Mutating a nanobody against the Veg protein

The target is the Veg protein from Actinomycetota: MKVNVLQRIREDLKECLGEKLKVRANKGRKVVVENMAVLEETYPHVFVVRVDAKTAPGQRISYSYTDIITKTVELSKPDSEEDMFVWLSS

The starting nanobody, numbered sequentially along its chain, is: QVQLQESGGGLVQAGGSLRLSCAASGYSVSTNLNGWYRQAPGKEREFVAAIDSGGRTYYADSVKGRFTISRDNAKNTVYLQMNSLKPEDTAVYYCAAYVEEGDLYLYWGQGTQVTVSS

All structures and changes in binding described here come from computation, not from experiment.

1. What does leucine in place of Tyr98, in the nanobody's CDR3 loop, do to binding? It is predicted to be severely damaging, so the starting design remains the template, the best design so far and the basis for the next variant. Tyr98 rests against the target's Val5 and Ile69, whereas the variant cannot be placed reliably on the target. Leucine is also hydrophobic, but it probably cannot cover this patch as a broad ring does.

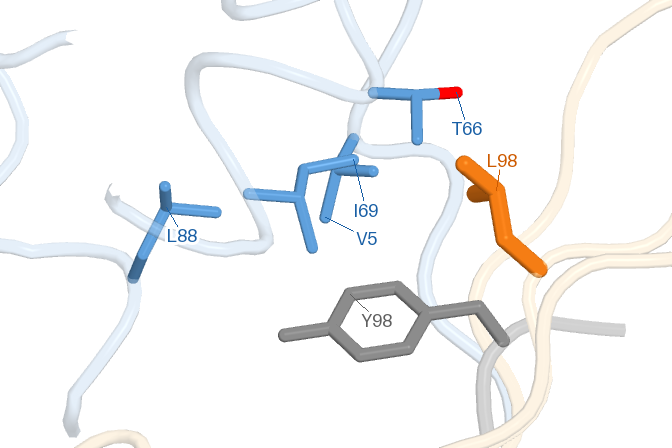
Leucine in place of Tyr98, with the old side chain gray, the new one orange, and target residues Val5, Thr66, Ile69 and Leu88 blue. Throughout, dashed lines are the polar contacts of just the one model drawn; the text follows the consensus of the predictions, so the two can differ.

2. How does CDR3 respond to arginine in place of Tyr105 together with tyrosine in place of Leu106? The pair is predicted to be highly damaging. In the template, Tyr105 lies along the target's Lys2, Val3 and Asn4 and hydrogen-bonds to Asn4, while Leu106 pairs its backbone with that of Val3. The variant has no dependable binding mode, and either mutation could be responsible.

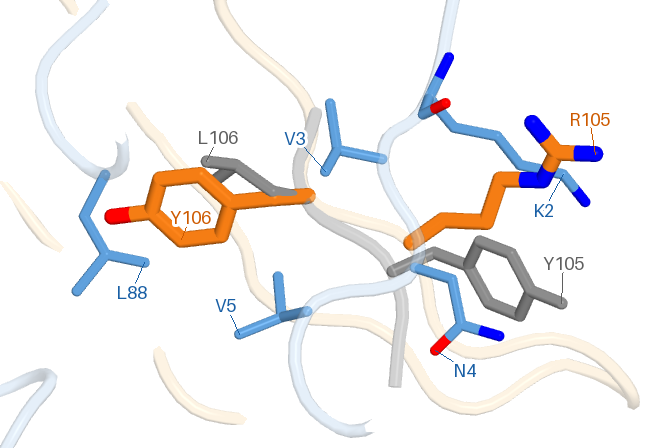
Arginine in place of Tyr105 and tyrosine in place of Leu106, laid onto the template's pose, with target residues Lys2, Val3, Asn4 and Val5.

3. What about methionine in place of Tyr58, in CDR2? This is predicted to be very damaging. The tyrosine leans on the target's Thr70, and with methionine no convincing complex emerges. A flexible chain may supply neither the ring's flat surface nor good hydrogen bonds to compensate.

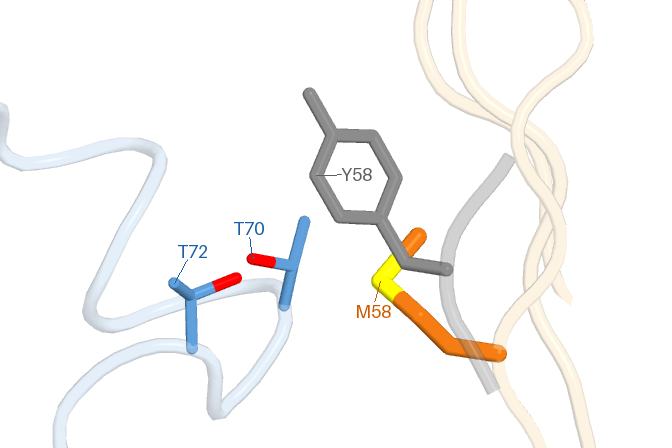
Methionine in place of Tyr58, with target residues Thr70 and Thr72.

4. Does phenylalanine in place of Leu104, in CDR3, help or hurt? It is predicted to be severely damaging. Leu104 nestles against the target's Val5 and Leu6, on a helix, and shares a backbone hydrogen bond with Val5. The variant's placement is uncertain, perhaps because the ring is too bulky where the backbones come so close.

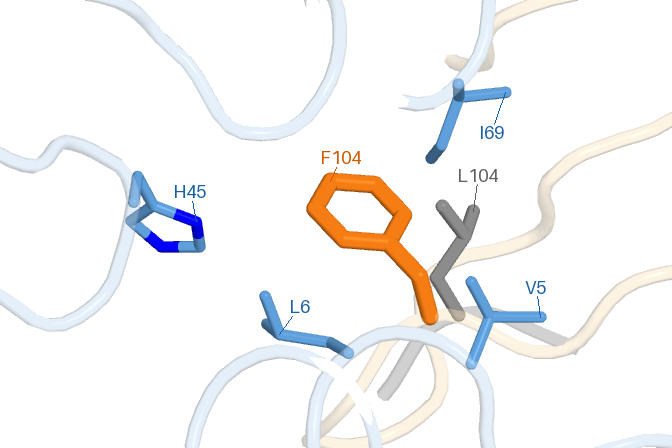
Phenylalanine in place of Leu104, with target residues Val5, Leu6, His45 and Ile69.

5. How does glutamine in place of Leu104 fare? The mutation is predicted to be highly damaging. Leucine's contacts with the target's Val5 and Leu6 give way to a complex too uncertain to read. Glutamine is similar in size, so its polar amide is a likely mismatch for these hydrocarbon side chains.

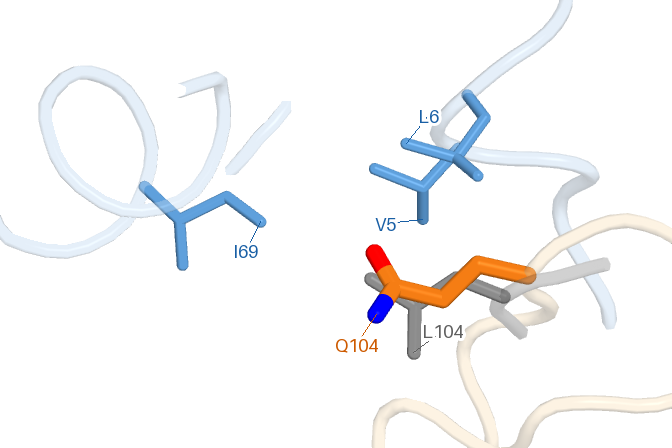
Glutamine in place of Leu104, with target residues Val5, Leu6 and Ile69.

6. What follows from phenylalanine in place of Leu33, in CDR1, combined with arginine in place of Tyr105? Together they are predicted to be very damaging. Leu33 touches the target's Ile69 and Thr70, and Tyr105 covers its Lys2 to Asn4, but the variant finds no clear position. Arginine at 105 is common to this variant and variant 2, which casts suspicion on it without clearing the phenylalanine.

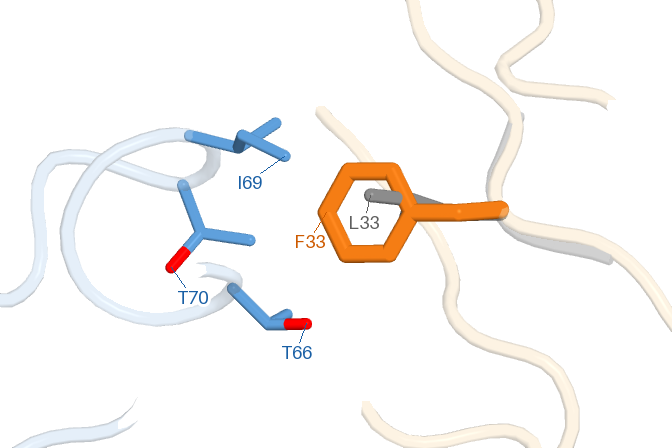
Phenylalanine in place of Leu33, laid onto the template's pose, with target residues Thr66, Ile69 and Thr70.

7. Does aspartate in place of Gly102, in CDR3, make a difference? It is predicted to be severely damaging. Gly102 has no lasting contact with the target and the variant cannot be placed, so contacts do not explain the result. Glycine may allow a bend in the loop that aspartate disfavors.

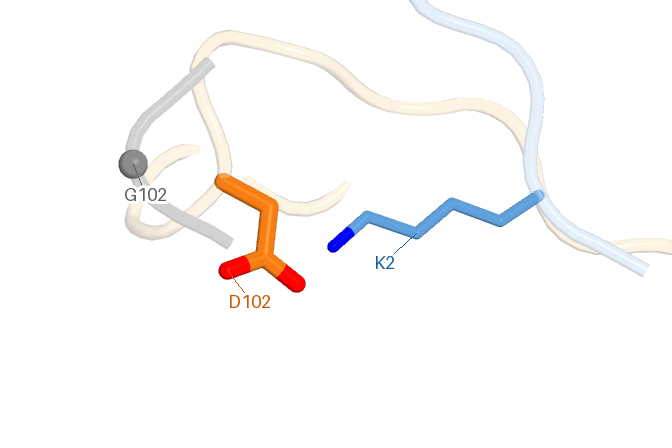
Aspartate in place of Gly102, with target residue Lys2.

8. What is the effect of alanine in place of Leu104? This mutation is predicted to be highly damaging, and no trustworthy complex results. Alanine could in principle keep the backbone bond to the target's Val5, but its methyl group probably falls short of the surface that leucine covers on Val5 and Leu6.

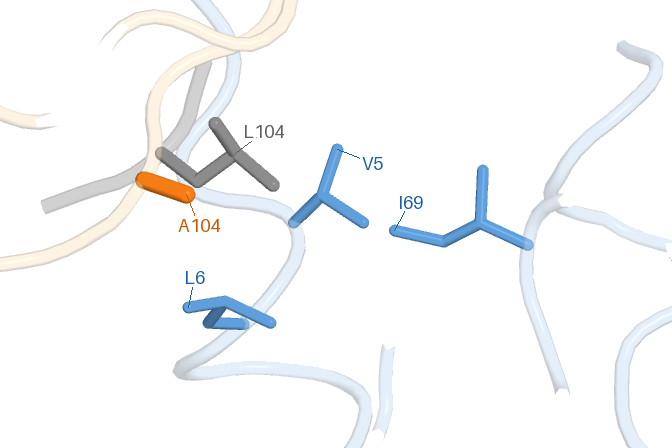
Alanine in place of Leu104, with target residues Val5, Leu6 and Ile69.

9. How does CDR2 take lysine in place of Ala50? The change is predicted to be very damaging. Ala50 only grazes the target's Thr70, and the lysine variant has no settled orientation. There may be too little room here for a long side chain whose charge needs water around it.

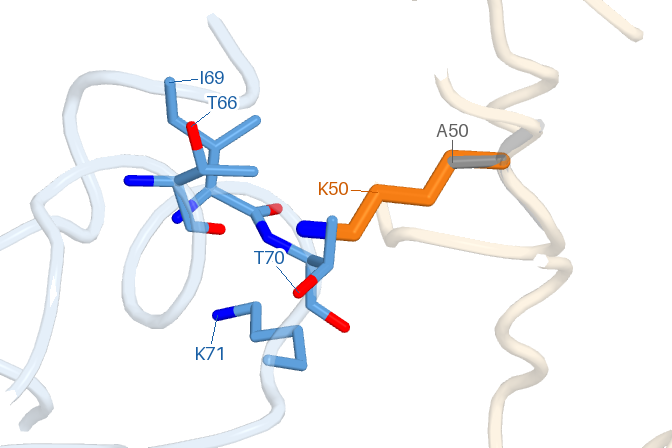
Lysine in place of Ala50, laid onto the template's pose, with target residues Thr66, Ile69, Thr70 and Lys71.

10. What happens with tyrosine in place of Asp103, in CDR3? It is predicted to be about neutral, and the template stays. Asp103 hydrogen-bonds to the target's Asn4, touches Asn4 and Leu6, and forms a salt bridge with Arg10, while tyrosine only rests on Asn4. Elsewhere, the nanobody's Tyr105 and Leu106 lose their hydrogen bonds to the target's Asn4 and Val3, and its Asp61 and Lys64 gain bonds to the target's Asn26. These shifts may roughly cancel.

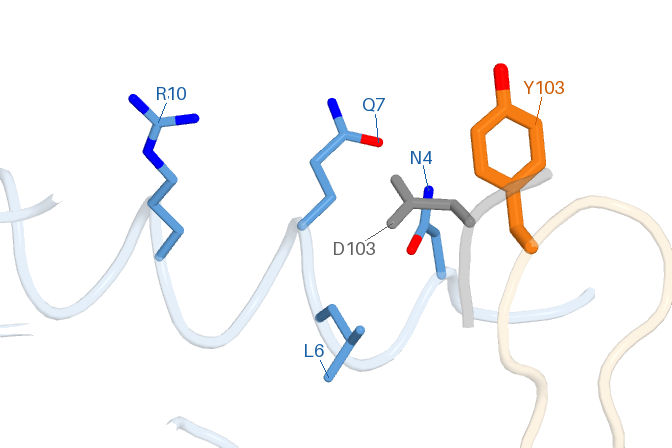
Tyrosine in place of Asp103, with target residues Asn4, Leu6, Gln7 and Arg10.

11. What does glutamate in place of Tyr58 bring? It is predicted to be severely damaging. The ring that meets the target's Thr70 is gone, and the complex becomes ill defined. Partly burying a negative charge against the threonine is a plausible cost.

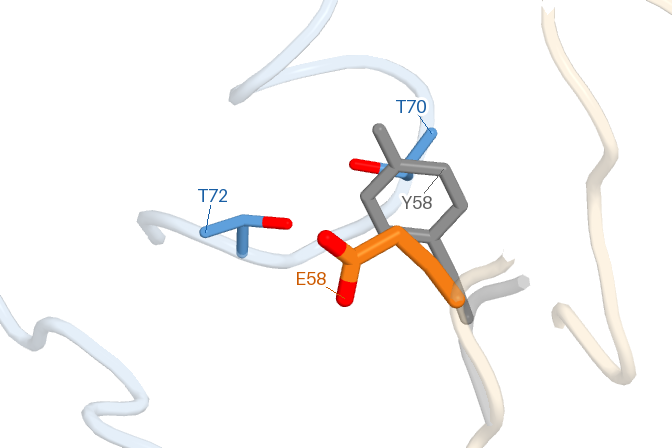
Glutamate in place of Tyr58, with target residues Thr70 and Thr72.

12. How do phenylalanine in place of Tyr98 and lysine in place of Asp103 fare together? The pair is predicted to be advantageous, and both mutations enter the template. Phe98 keeps a ring against the target's Val5 and Ile69. Lys103 still touches the target's Asn4 but gives up the hydrogen bond to it, the Leu6 contact and the Arg10 salt bridge. In the nanobody's framework, Asp61 gains a salt bridge with the target's Arg24, while Glu44 comes near the target's like-charged Glu82. The hydrogen bonds from the nanobody's Tyr105 and Leu106 disappear, as in variant 10. These mixed changes do not clearly explain the gain, and neither mutation can take the credit alone.

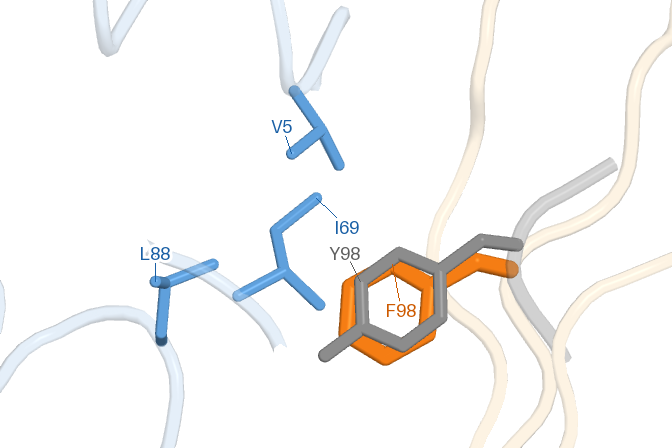
Phenylalanine in place of Tyr98, with target residues Val5, Ile69 and Leu88.

13. Does phenylalanine in place of Tyr58 help or hurt? It is predicted to be essentially neutral and is not kept. Either ring lies against the target's Thr70, which suggests that the tyrosine's hydroxyl adds little.

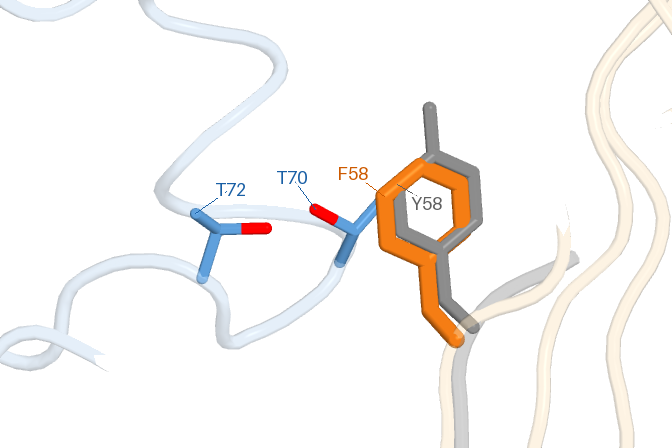
Phenylalanine in place of Tyr58, with target residues Thr70 and Thr72.

14. What does leucine in place of Phe98 do in this template? It is predicted to be highly damaging. Phe98 covers the target's Val5 and Ile69, and with leucine the nanobody has no reliable placement, as in variant 1. Leucine falls far short of both tyrosine and phenylalanine, so the aromatic ring appears to be what matters.

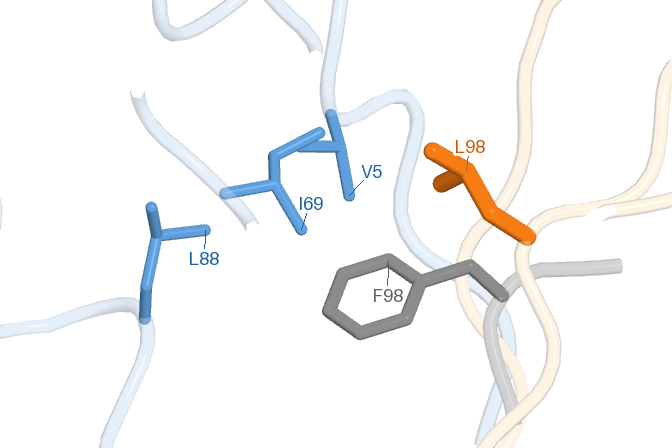
Leucine in place of Phe98, with target residues Val5, Ile69 and Leu88.

15. What about isoleucine in place of Leu33? This mutation is predicted to be advantageous and joins the template. Leucine presses on the target's Ile69 and Thr70, whereas isoleucine only brushes Thr66 and Ile69. Meanwhile, the nanobody's Phe98 reaches the target's Leu88, and its Phe47 leaves the target's Thr70. Since the direct contact is lighter, the benefit may come from the differently branched side chain letting the surrounding hydrophobic surfaces settle together.

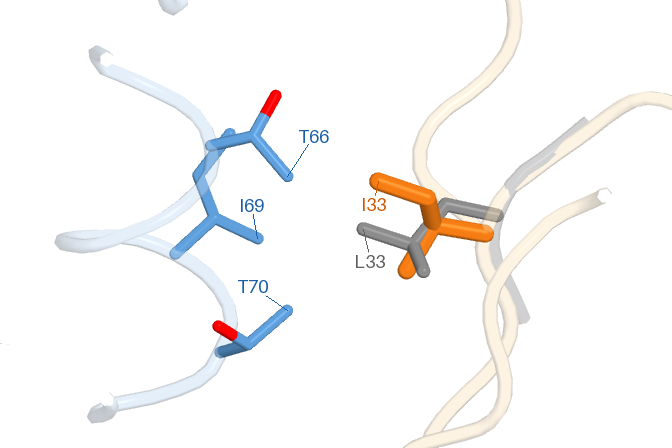
Isoleucine in place of Leu33, with target residues Thr66, Ile69 and Thr70.

16. How does asparagine in place of Tyr58 fare? It is predicted to be advantageous, and the variant becomes the template. Where tyrosine simply leans on the target's Thr70, asparagine hydrogen-bonds to the target's Asn26 and to the backbone of Thr70 and Lys71. The nanobody's Ile33 now sits against the target's Thr66, and its Phe47 and Ala50 against Thr70. A short, neutral amide seems to match these polar groups and allow a closer approach, which the longer methionine and the charged glutamate presumably cannot.

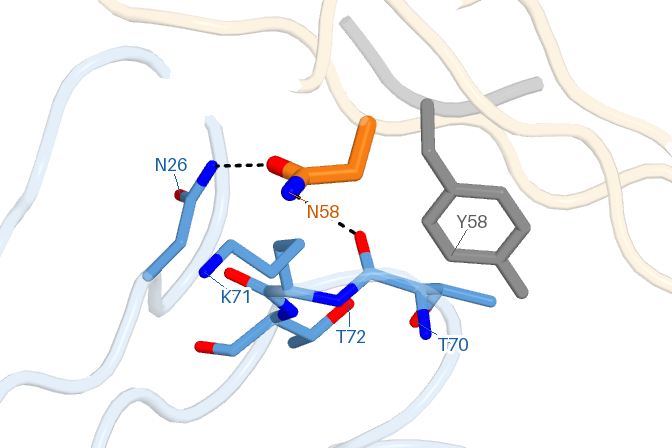
Asparagine in place of Tyr58, with target residues Asn26, Thr70, Lys71 and Thr72.

17. What is the effect of serine in place of Leu104? The mutation is predicted to be very damaging and is dropped. Ser104 keeps the backbone bond to the target's Val5 and the contact with Leu6, and its backbone adds a bond to Asn4, but it no longer packs against Val5. The nanobody's Ile33 gains contact with the target's Thr70, while its Phe98 loses Leu88 and its Arg45 loses a bond to the backbone of the target's Ser89. Backbone bonding apparently cannot replace leucine's hydrophobic fit.

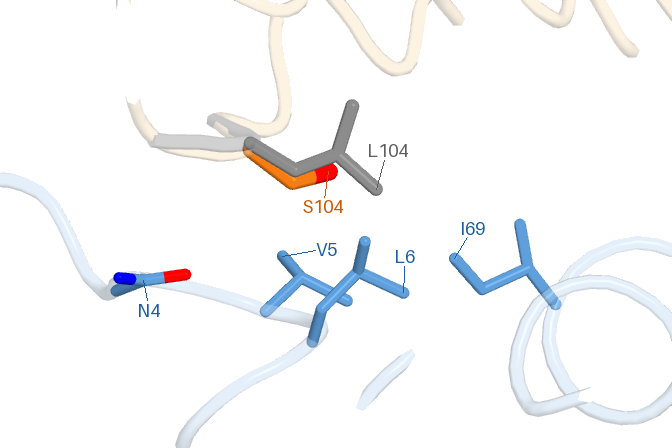
Serine in place of Leu104, with target residues Asn4, Val5, Leu6 and Ile69.

18. What follows from tyrosine in place of Asn58 along with isoleucine in place of Leu104? The combination is predicted to be severely damaging, so the template stands. Tyr58 trades asparagine's hydrogen bonds for simple contact with the target's Thr70, and the packing that the nanobody's Ile33, Phe47 and Ala50 gain in variant 16 is lost. Ile104 keeps leucine's contacts with the target's Val5 and Leu6. The visible losses point to position 58, though the size of the drop suggests that isoleucine may add a cost.

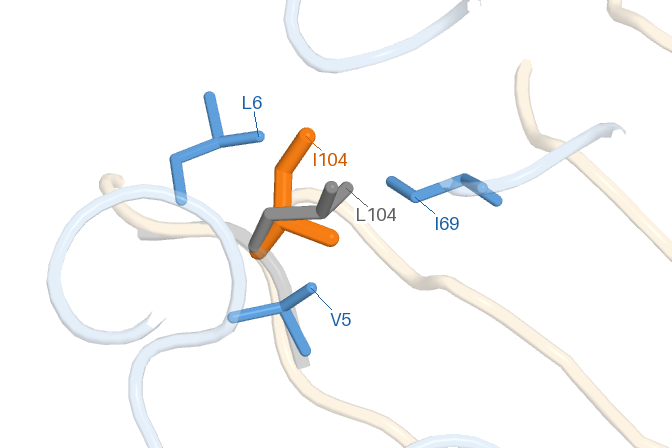
Isoleucine in place of Leu104, with target residues Val5, Leu6 and Ile69.

The best design overall is variant 16, which carries Ile33, Asn58, Phe98 and Lys103 and is predicted to bind far better than the starting nanobody.

Its sequence is: QVQLQESGGGLVQAGGSLRLSCAASGYSVSTNINGWYRQAPGKEREFVAAIDSGGRTNYADSVKGRFTISRDNAKNTVYLQMNSLKPEDTAVYYCAAFVEEGKLYLYWGQGTQVTVSS

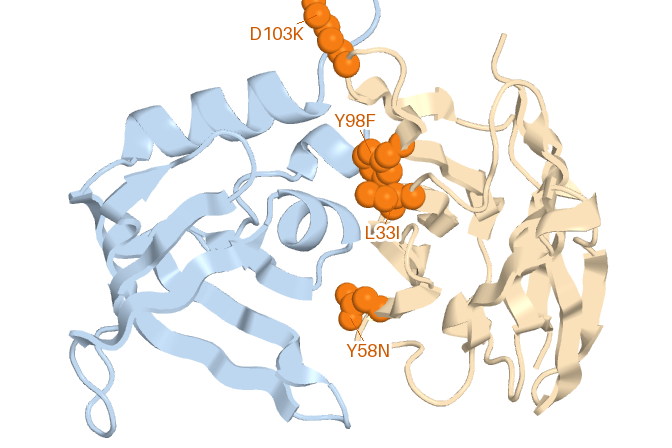
The whole final complex, with the target pale blue, the nanobody pale orange and the side chains that differ from the start as orange spheres.

The predictions favor a binder that covers the target's hydrophobic Val5, Leu6, Ile69 and Leu88 with closely matched shapes. That means an aromatic ring at nanobody position 98 and leucine at 104, whose backbone also bonds to Val5. Facing the target's Thr66 to Lys71, they favor isoleucine at 33, a small alanine at 50 and a hydrogen-bonding asparagine at 58.

Around this core, the nanobody's Glu101, Tyr105 and Tyr107 hold the target's N-terminal stretch, its Tyr37, Arg45 and Trp108 meet the target's Ser89, and its Asp61 pairs with the target's Arg24. Position 103 appears to accept quite different side chains. The predictions argue against leucine at 98, small, polar or aromatic residues at 104, lysine at 50, methionine or glutamate at 58, and aspartate in place of Gly102. Arginine at 105 is also suspect, although it appears only alongside other mutations.